The target was the F-box/FBD/LRR-repeat protein At3g52680-like, from Gossypium.

Target sequence: MLFFALSYCFDDGDDFPIFPCLLDLQLGIDYCFGWKLLPYFLENSPVLRYISLYRESETKYTTAIAEGKHKEADDTYGWKPPKQVPECLMDRLKNIEVRNLWRRKSECEVVKYLLENGKALEKMRISFEEDGISDEIDEDTIENFPRASESMILKISD

Starting binder sequence: EEDEEELEKRIEELLDQLEKSGKSGYGKWFKKQKKKIKKKKKKNKKKYYKKLINAIEAVLNYPPE

All structures and binding effects described here were computed rather than measured, and may be mistaken.

The first binder mutation, Lys47Tyr, increased predicted affinity. In helix 3, the lysine had hydrogen-bonded to target Tyr31. The tyrosine lay against that residue and hydrogen-bonded to target Glu56, which also gained a salt bridge from binder Lys51. A ring tipped with a hydroxyl plausibly suited a site offering both an aromatic surface and a carboxylate. This mutant became the running best.

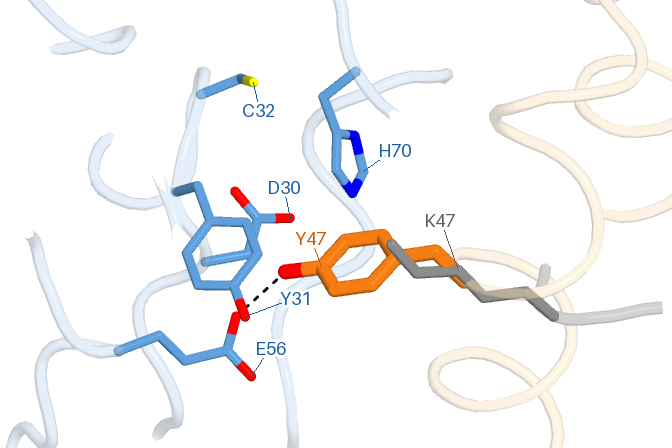
Lys47Tyr near target Tyr31, Glu56 and His70, with the old side chain in gray, the new one in orange and target residues in blue. Only one of the repeated predictions is pictured each time, with dashes for its possible hydrogen bonds; only those that persist from model to model count as bonds in the text.

Tyr26Phe lowered predicted affinity relative to the running best and was discarded. In helix 2, the tyrosine had touched target Pro17 and Phe19 and hydrogen-bonded to the backbone of target Ile18. The mutant could not be placed reliably on the target, but since phenylalanine lacks only the hydroxyl, that hydrogen bond probably mattered.

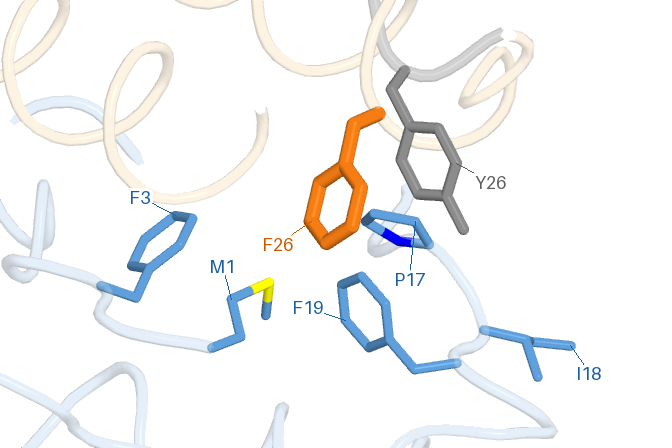
Tyr26Phe beside target Pro17, Ile18 and Phe19.

With Lys32Arg/Tyr47Asn/Ala58Ile, predicted affinity was far lower, and none of the mutations was kept. Binder Lys32 had formed a salt bridge with target Asp14, binder Tyr47 had engaged target Tyr31 and Glu56, and binder Ala58 had rested against target Met1 and Leu2. No dependable model of the new complex emerged, and the loss could not be assigned to any one mutation.

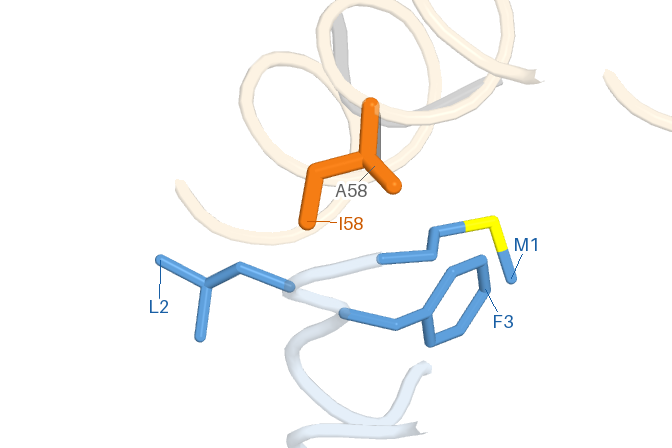
Ala58Ile, superimposed on the earlier design's pose, near target Met1, Leu2 and Phe3.

Ile37Leu was expected to enhance affinity and was carried forward. The isoleucine in helix 2 had touched target Cys9, whereas leucine reached target Tyr8 as well. Elsewhere, binder Asn44 gained a hydrogen bond to target His70, and binder Val59 met target Phe3. The two isomers are similarly hydrophobic, so moving the branch farther from the backbone probably improved the fit.

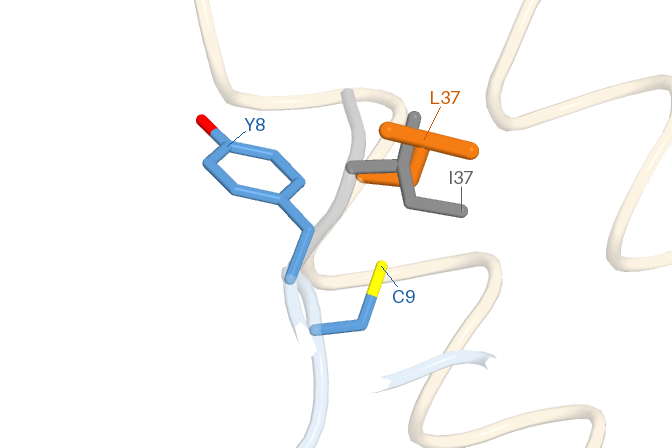
Ile37Leu with target Tyr8 and Cys9.

Ala58Ser decreased predicted affinity, so alanine stayed. Its methyl group in helix 3 had contacted target Met1 and Phe3. Serine hydrogen-bonded to the backbone of that phenylalanine, but the binder shifted, and its Tyr26 and Trp29 lost their hydrogen bonds to the target backbone at Ile18 and Asp15. The new polar contact apparently did not repay what the shift cost.

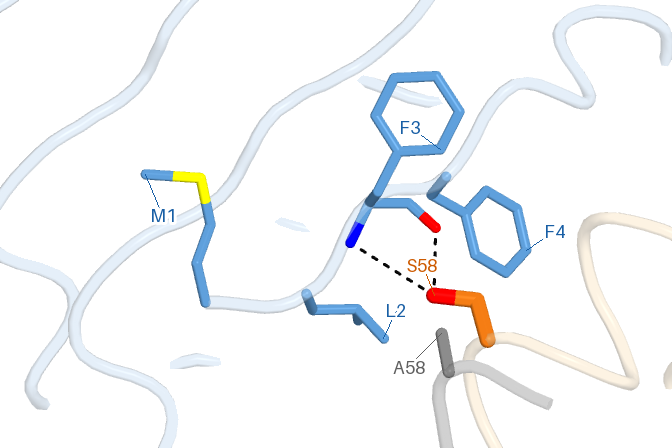
Ala58Ser alongside target Met1, Leu2, Phe3 and Phe4.

Val59Trp reduced predicted affinity sharply and was set aside. The valine in helix 3 had nestled against target Phe3 and Phe19. The mutant's placement was too uncertain to interpret, although an indole may simply have been too bulky for the space beside these rings.

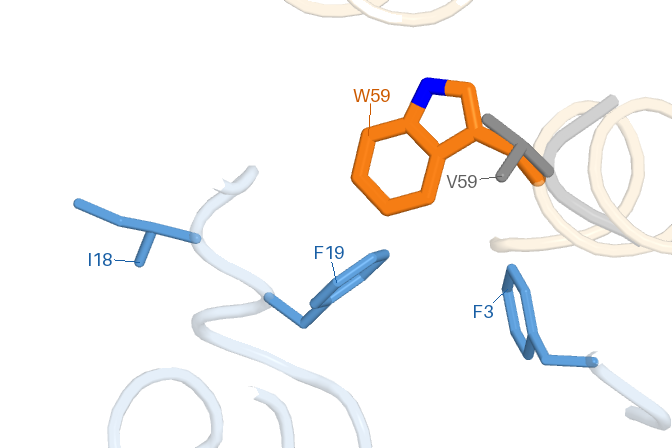
Val59Trp near target Phe3, Ile18 and Phe19.

For Val59Leu, predicted affinity was also far below that of the running best. Leucine touched target Leu2 in place of Phe3 and Phe19, and binder Tyr47 lost contact with target Tyr31 and His70. Taken with the tryptophan result, this suggested that hydrophobicity was not enough and that the site favored the compact shape of valine, which was retained.

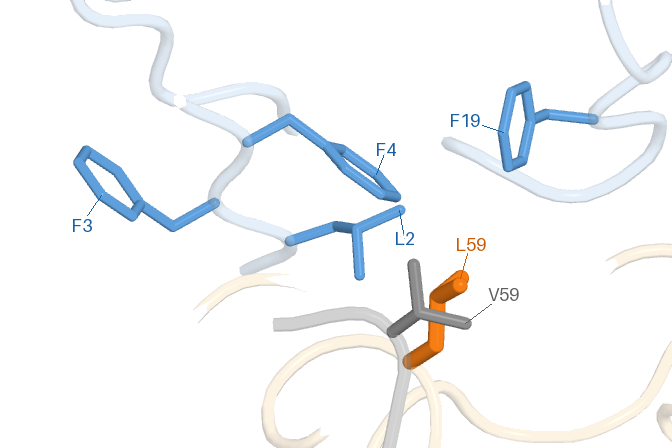
Val59Leu among target Leu2, Phe3, Phe4 and Phe19.

The Gly25Gln/Lys42Pro/Asn54Leu mutant had higher predicted affinity and became the running best. Binder position 25 made no persistent target contact before or after. In the loop between helices 2 and 3, proline preserved the contact with target Tyr8 while removing a positive charge near target Lys71. In helix 3, leucine replaced a polar amide against target Phe4. Less repulsion or a better nonpolar match could have outweighed losses such as the salt bridge from binder Lys32 to target Asp14, but no mutant separated these effects.

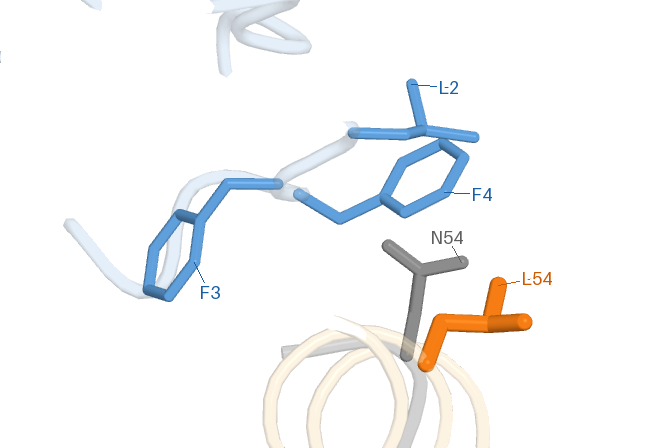
Asn54Leu next to target Leu2, Phe3 and Phe4.

Tyr48Lys was expected to reduce affinity and was not adopted. Both side chains reached from helix 3 to target Tyr8, and some contacts returned elsewhere, so the contacts alone did not explain the decrease. A flexible, charged chain may have been a poorer partner for the target's ring than another aromatic residue.

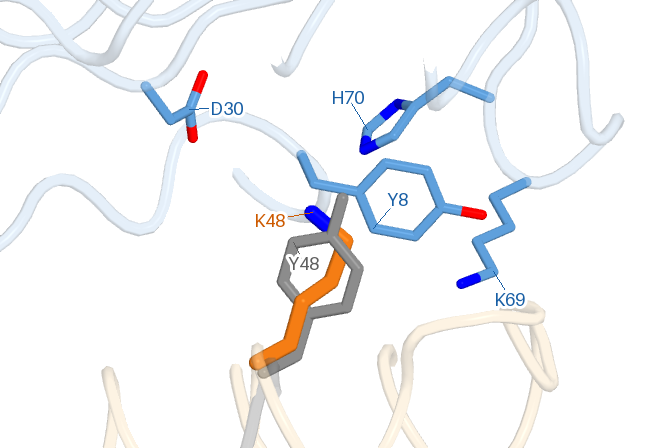
Tyr48Lys with target Tyr8, Asp30, Lys69 and His70.

Trp29Tyr/Tyr48Val/Tyr62Glu brought a large decrease in predicted affinity, leaving the running best unchanged. Binder Trp29 had contacted target Phe3, Leu6, Phe10, Phe16 and Pro17, and binder Tyr48 had met target Tyr8. Binder Tyr62, in the C-terminal loop, had covered target Met1, Phe19, Cys21 and Leu22 and hydrogen-bonded to the backbone there. The mutant had no well-defined binding mode. Removing so much aromatic surface from largely nonpolar patches was a likely cause, though each mutation's share remained unknown.

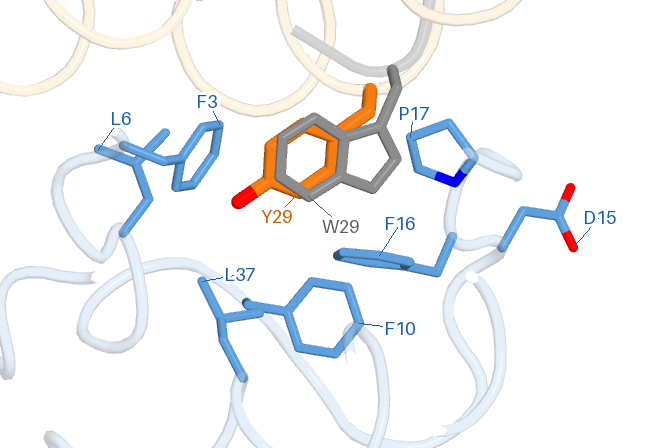
Trp29Tyr, overlaid on the earlier design's pose, among target Phe3, Phe10, Asp15, Phe16 and Pro17.

After Lys40Val, predicted affinity was lower, and lysine was kept. From helix 2, it had run along target Tyr8 and Cys9 and hydrogen-bonded to the backbone of the former. Valine only grazed target Phe10, and the binder moved, costing its Trp29 the hydrogen bond to target Asp15. The position seemed to need both reach and a hydrogen-bond donor.

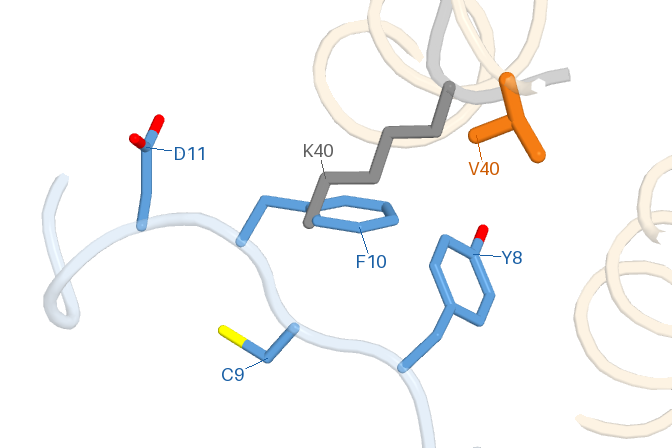
Lys40Val beside target Tyr8, Cys9, Phe10 and Asp11.

Ala58Asn lowered predicted affinity and was dropped. Where alanine had touched target Met1, asparagine contacted target Phe3 and hydrogen-bonded to its backbone, while neighboring binder Val59 lost contact with target Phe19. As with serine, a new hydrogen bond here appeared to come at the expense of the existing fit.

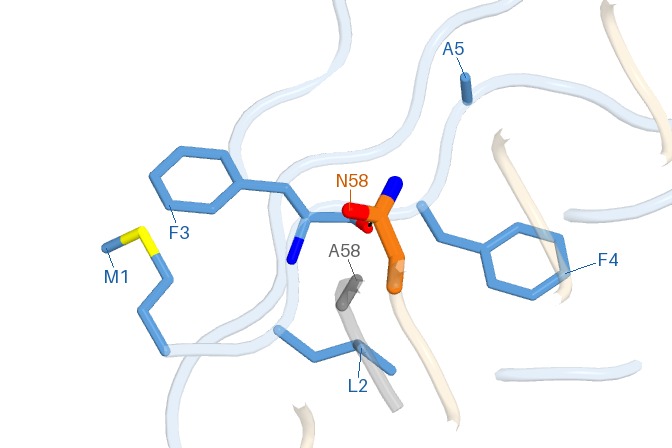
Ala58Asn along the target segment from Met1 to Ala5.

Arg10Ile, in helix 1, decreased predicted affinity and was not retained. Neither residue made lasting contact with the target, yet the binder shifted, and its Trp29 lost target Phe3, Phe10 and the hydrogen bond to Asp15. The effect was presumably indirect, and the contacts did not reveal its origin.

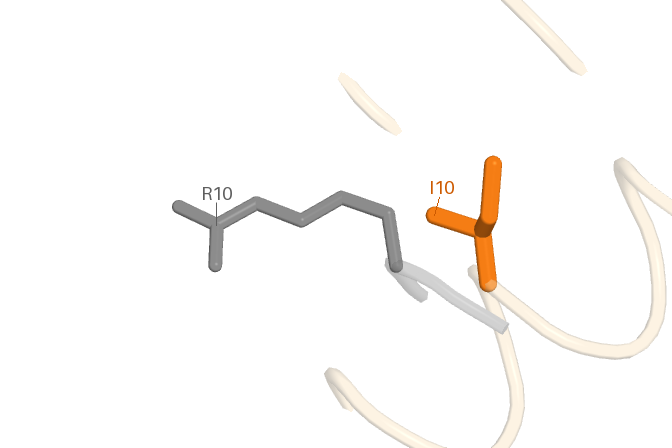
Arg10Ile, with no target residue near enough to be drawn.

With Glu1His, predicted affinity increased, and this mutant became the running best. The binder's N-terminal residue did not consistently touch the target in either form, and the only change elsewhere was a lost contact between binder Trp29 and target Leu6. The contacts did not explain the gain.

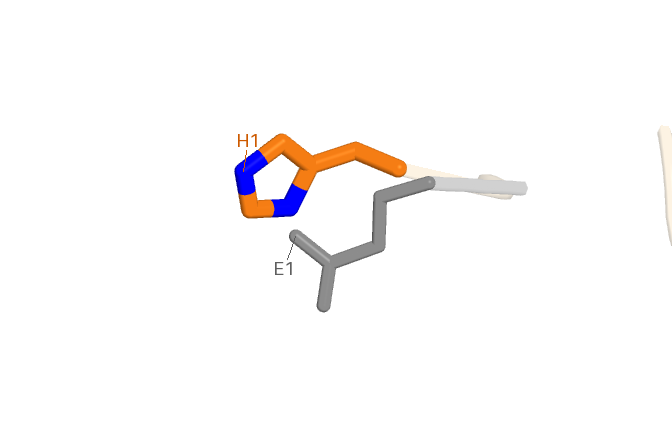
Glu1His, with no target residue within drawing distance.

Tyr47Ile/Leu54Ile/Tyr62Phe was expected to reduce affinity greatly and was rejected. Binder Ile47 gave up the tyrosine's contacts with target Tyr31 and Glu56, and binder Ile54 touched target Phe3 instead of Phe4. Binder Phe62 still met target Phe19 and Leu22, but lost target Met1 and Cys21, including the backbone hydrogen bond. Any of these changes could have contributed.

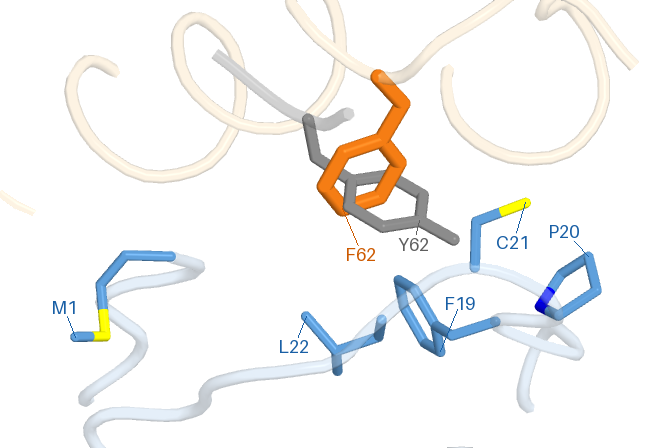
Tyr62Phe near target Met1, Phe19, Cys21 and Leu22.

For Tyr26Val/Lys36Glu/Leu52Val, predicted affinity was much lower, so the running best stood. The mutations removed the tyrosine that had bonded to target Ile18, reversed a charge that had paired with target Asp11 and Asp14, and shortened a side chain that had touched target Leu6. Repulsion from the aspartates was one plausible contributor, but the complex could not be modelled with confidence, and the effects were not separable.

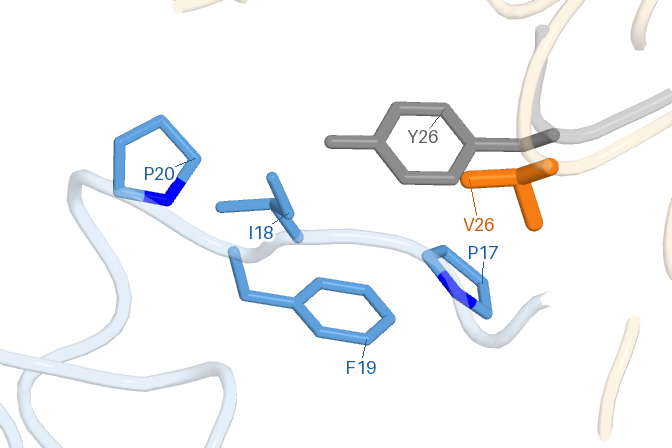
Tyr26Val with target Pro17, Ile18, Phe19 and Pro20.

Tyr26Trp/Tyr47Lys/Tyr62Ile decreased predicted affinity steeply and was not carried forward. Each binder tyrosine had combined nonpolar contact with a hydrogen bond, to target Ile18, Glu56 and Cys21 respectively. The mutant's position on the target was unresolved. Lysine had already ranked below tyrosine at position 47, but its part in this larger loss could not be determined.

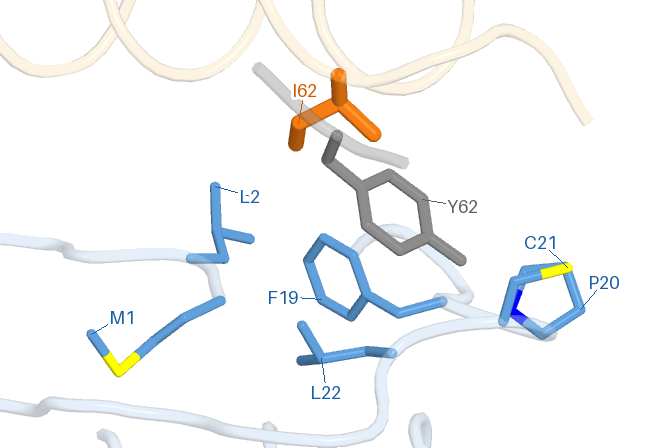
Tyr62Ile beside target Met1, Phe19, Cys21 and Leu22.

Trp29Phe gave lower predicted affinity, and tryptophan remained in helix 2. The smaller ring kept contact with target Phe10, Phe16 and Pro17, but lost target Phe3 and Asp15, including the hydrogen bond to the aspartate's backbone. New contacts from binder Gln33 to target Cys9 and Phe10 apparently did not make up for the indole's breadth and NH donor.

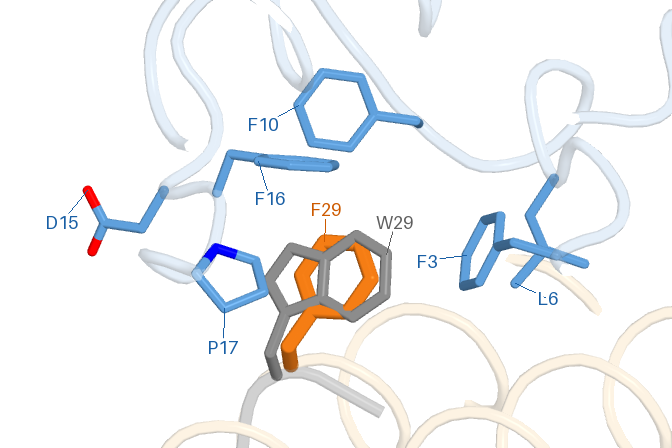
Trp29Phe among target Phe3, Phe10, Asp15, Phe16 and Pro17.

The best design overall carried Glu1His/Gly25Gln/Ile37Leu/Lys42Pro/Lys47Tyr/Asn54Leu. Its predicted affinity was far higher than that of the starting binder, and its interface was modelled with confidence.

Final binder sequence: HEDEEELEKRIEELLDQLEKSGKSQYGKWFKKQKKKLKKKKPKNKKYYYKKLILAIEAVLNYPPE

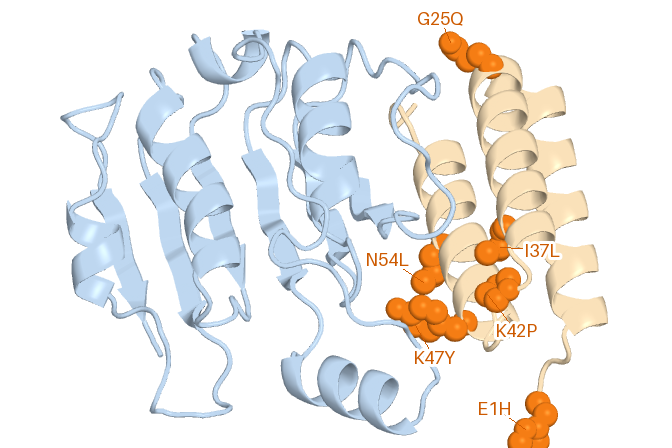
The final complex, with the target in pale blue, the binder in pale orange and side chains that differ from the start as orange spheres.

Against this target, the predictions favored aromatic side chains that could also form hydrogen bonds. Binder Tyr26, Trp29 and Tyr62 covered nonpolar surface while bonding to the target backbone at Ile18, Asp15 and Cys21, and binder Tyr47 engaged both target Tyr31 and Glu56. Single mutations supported these choices at positions 26, 29 and 47, whereas position 62 was changed only in combination. Around target Tyr8, the preferred binder residues were Leu37, Tyr48 and a long, hydrogen-bonding Lys40. Binder Lys32, Lys36 and Lys40 complemented the target's acidic loop at Asp11, Asp14 and Asp15. Binder Pro42 and Leu54 offered nonpolar surface to target Tyr8 and Phe4, although their benefit was seen only as part of a group.

Beside the target's N-terminal strand and Phe19, the predictions favored small nonpolar residues, namely binder Ala58 and Val59. They argued against enlarging position 59, placing a polar side chain at position 58, or stripping the interfacial rings of their hydrogen-bonding groups.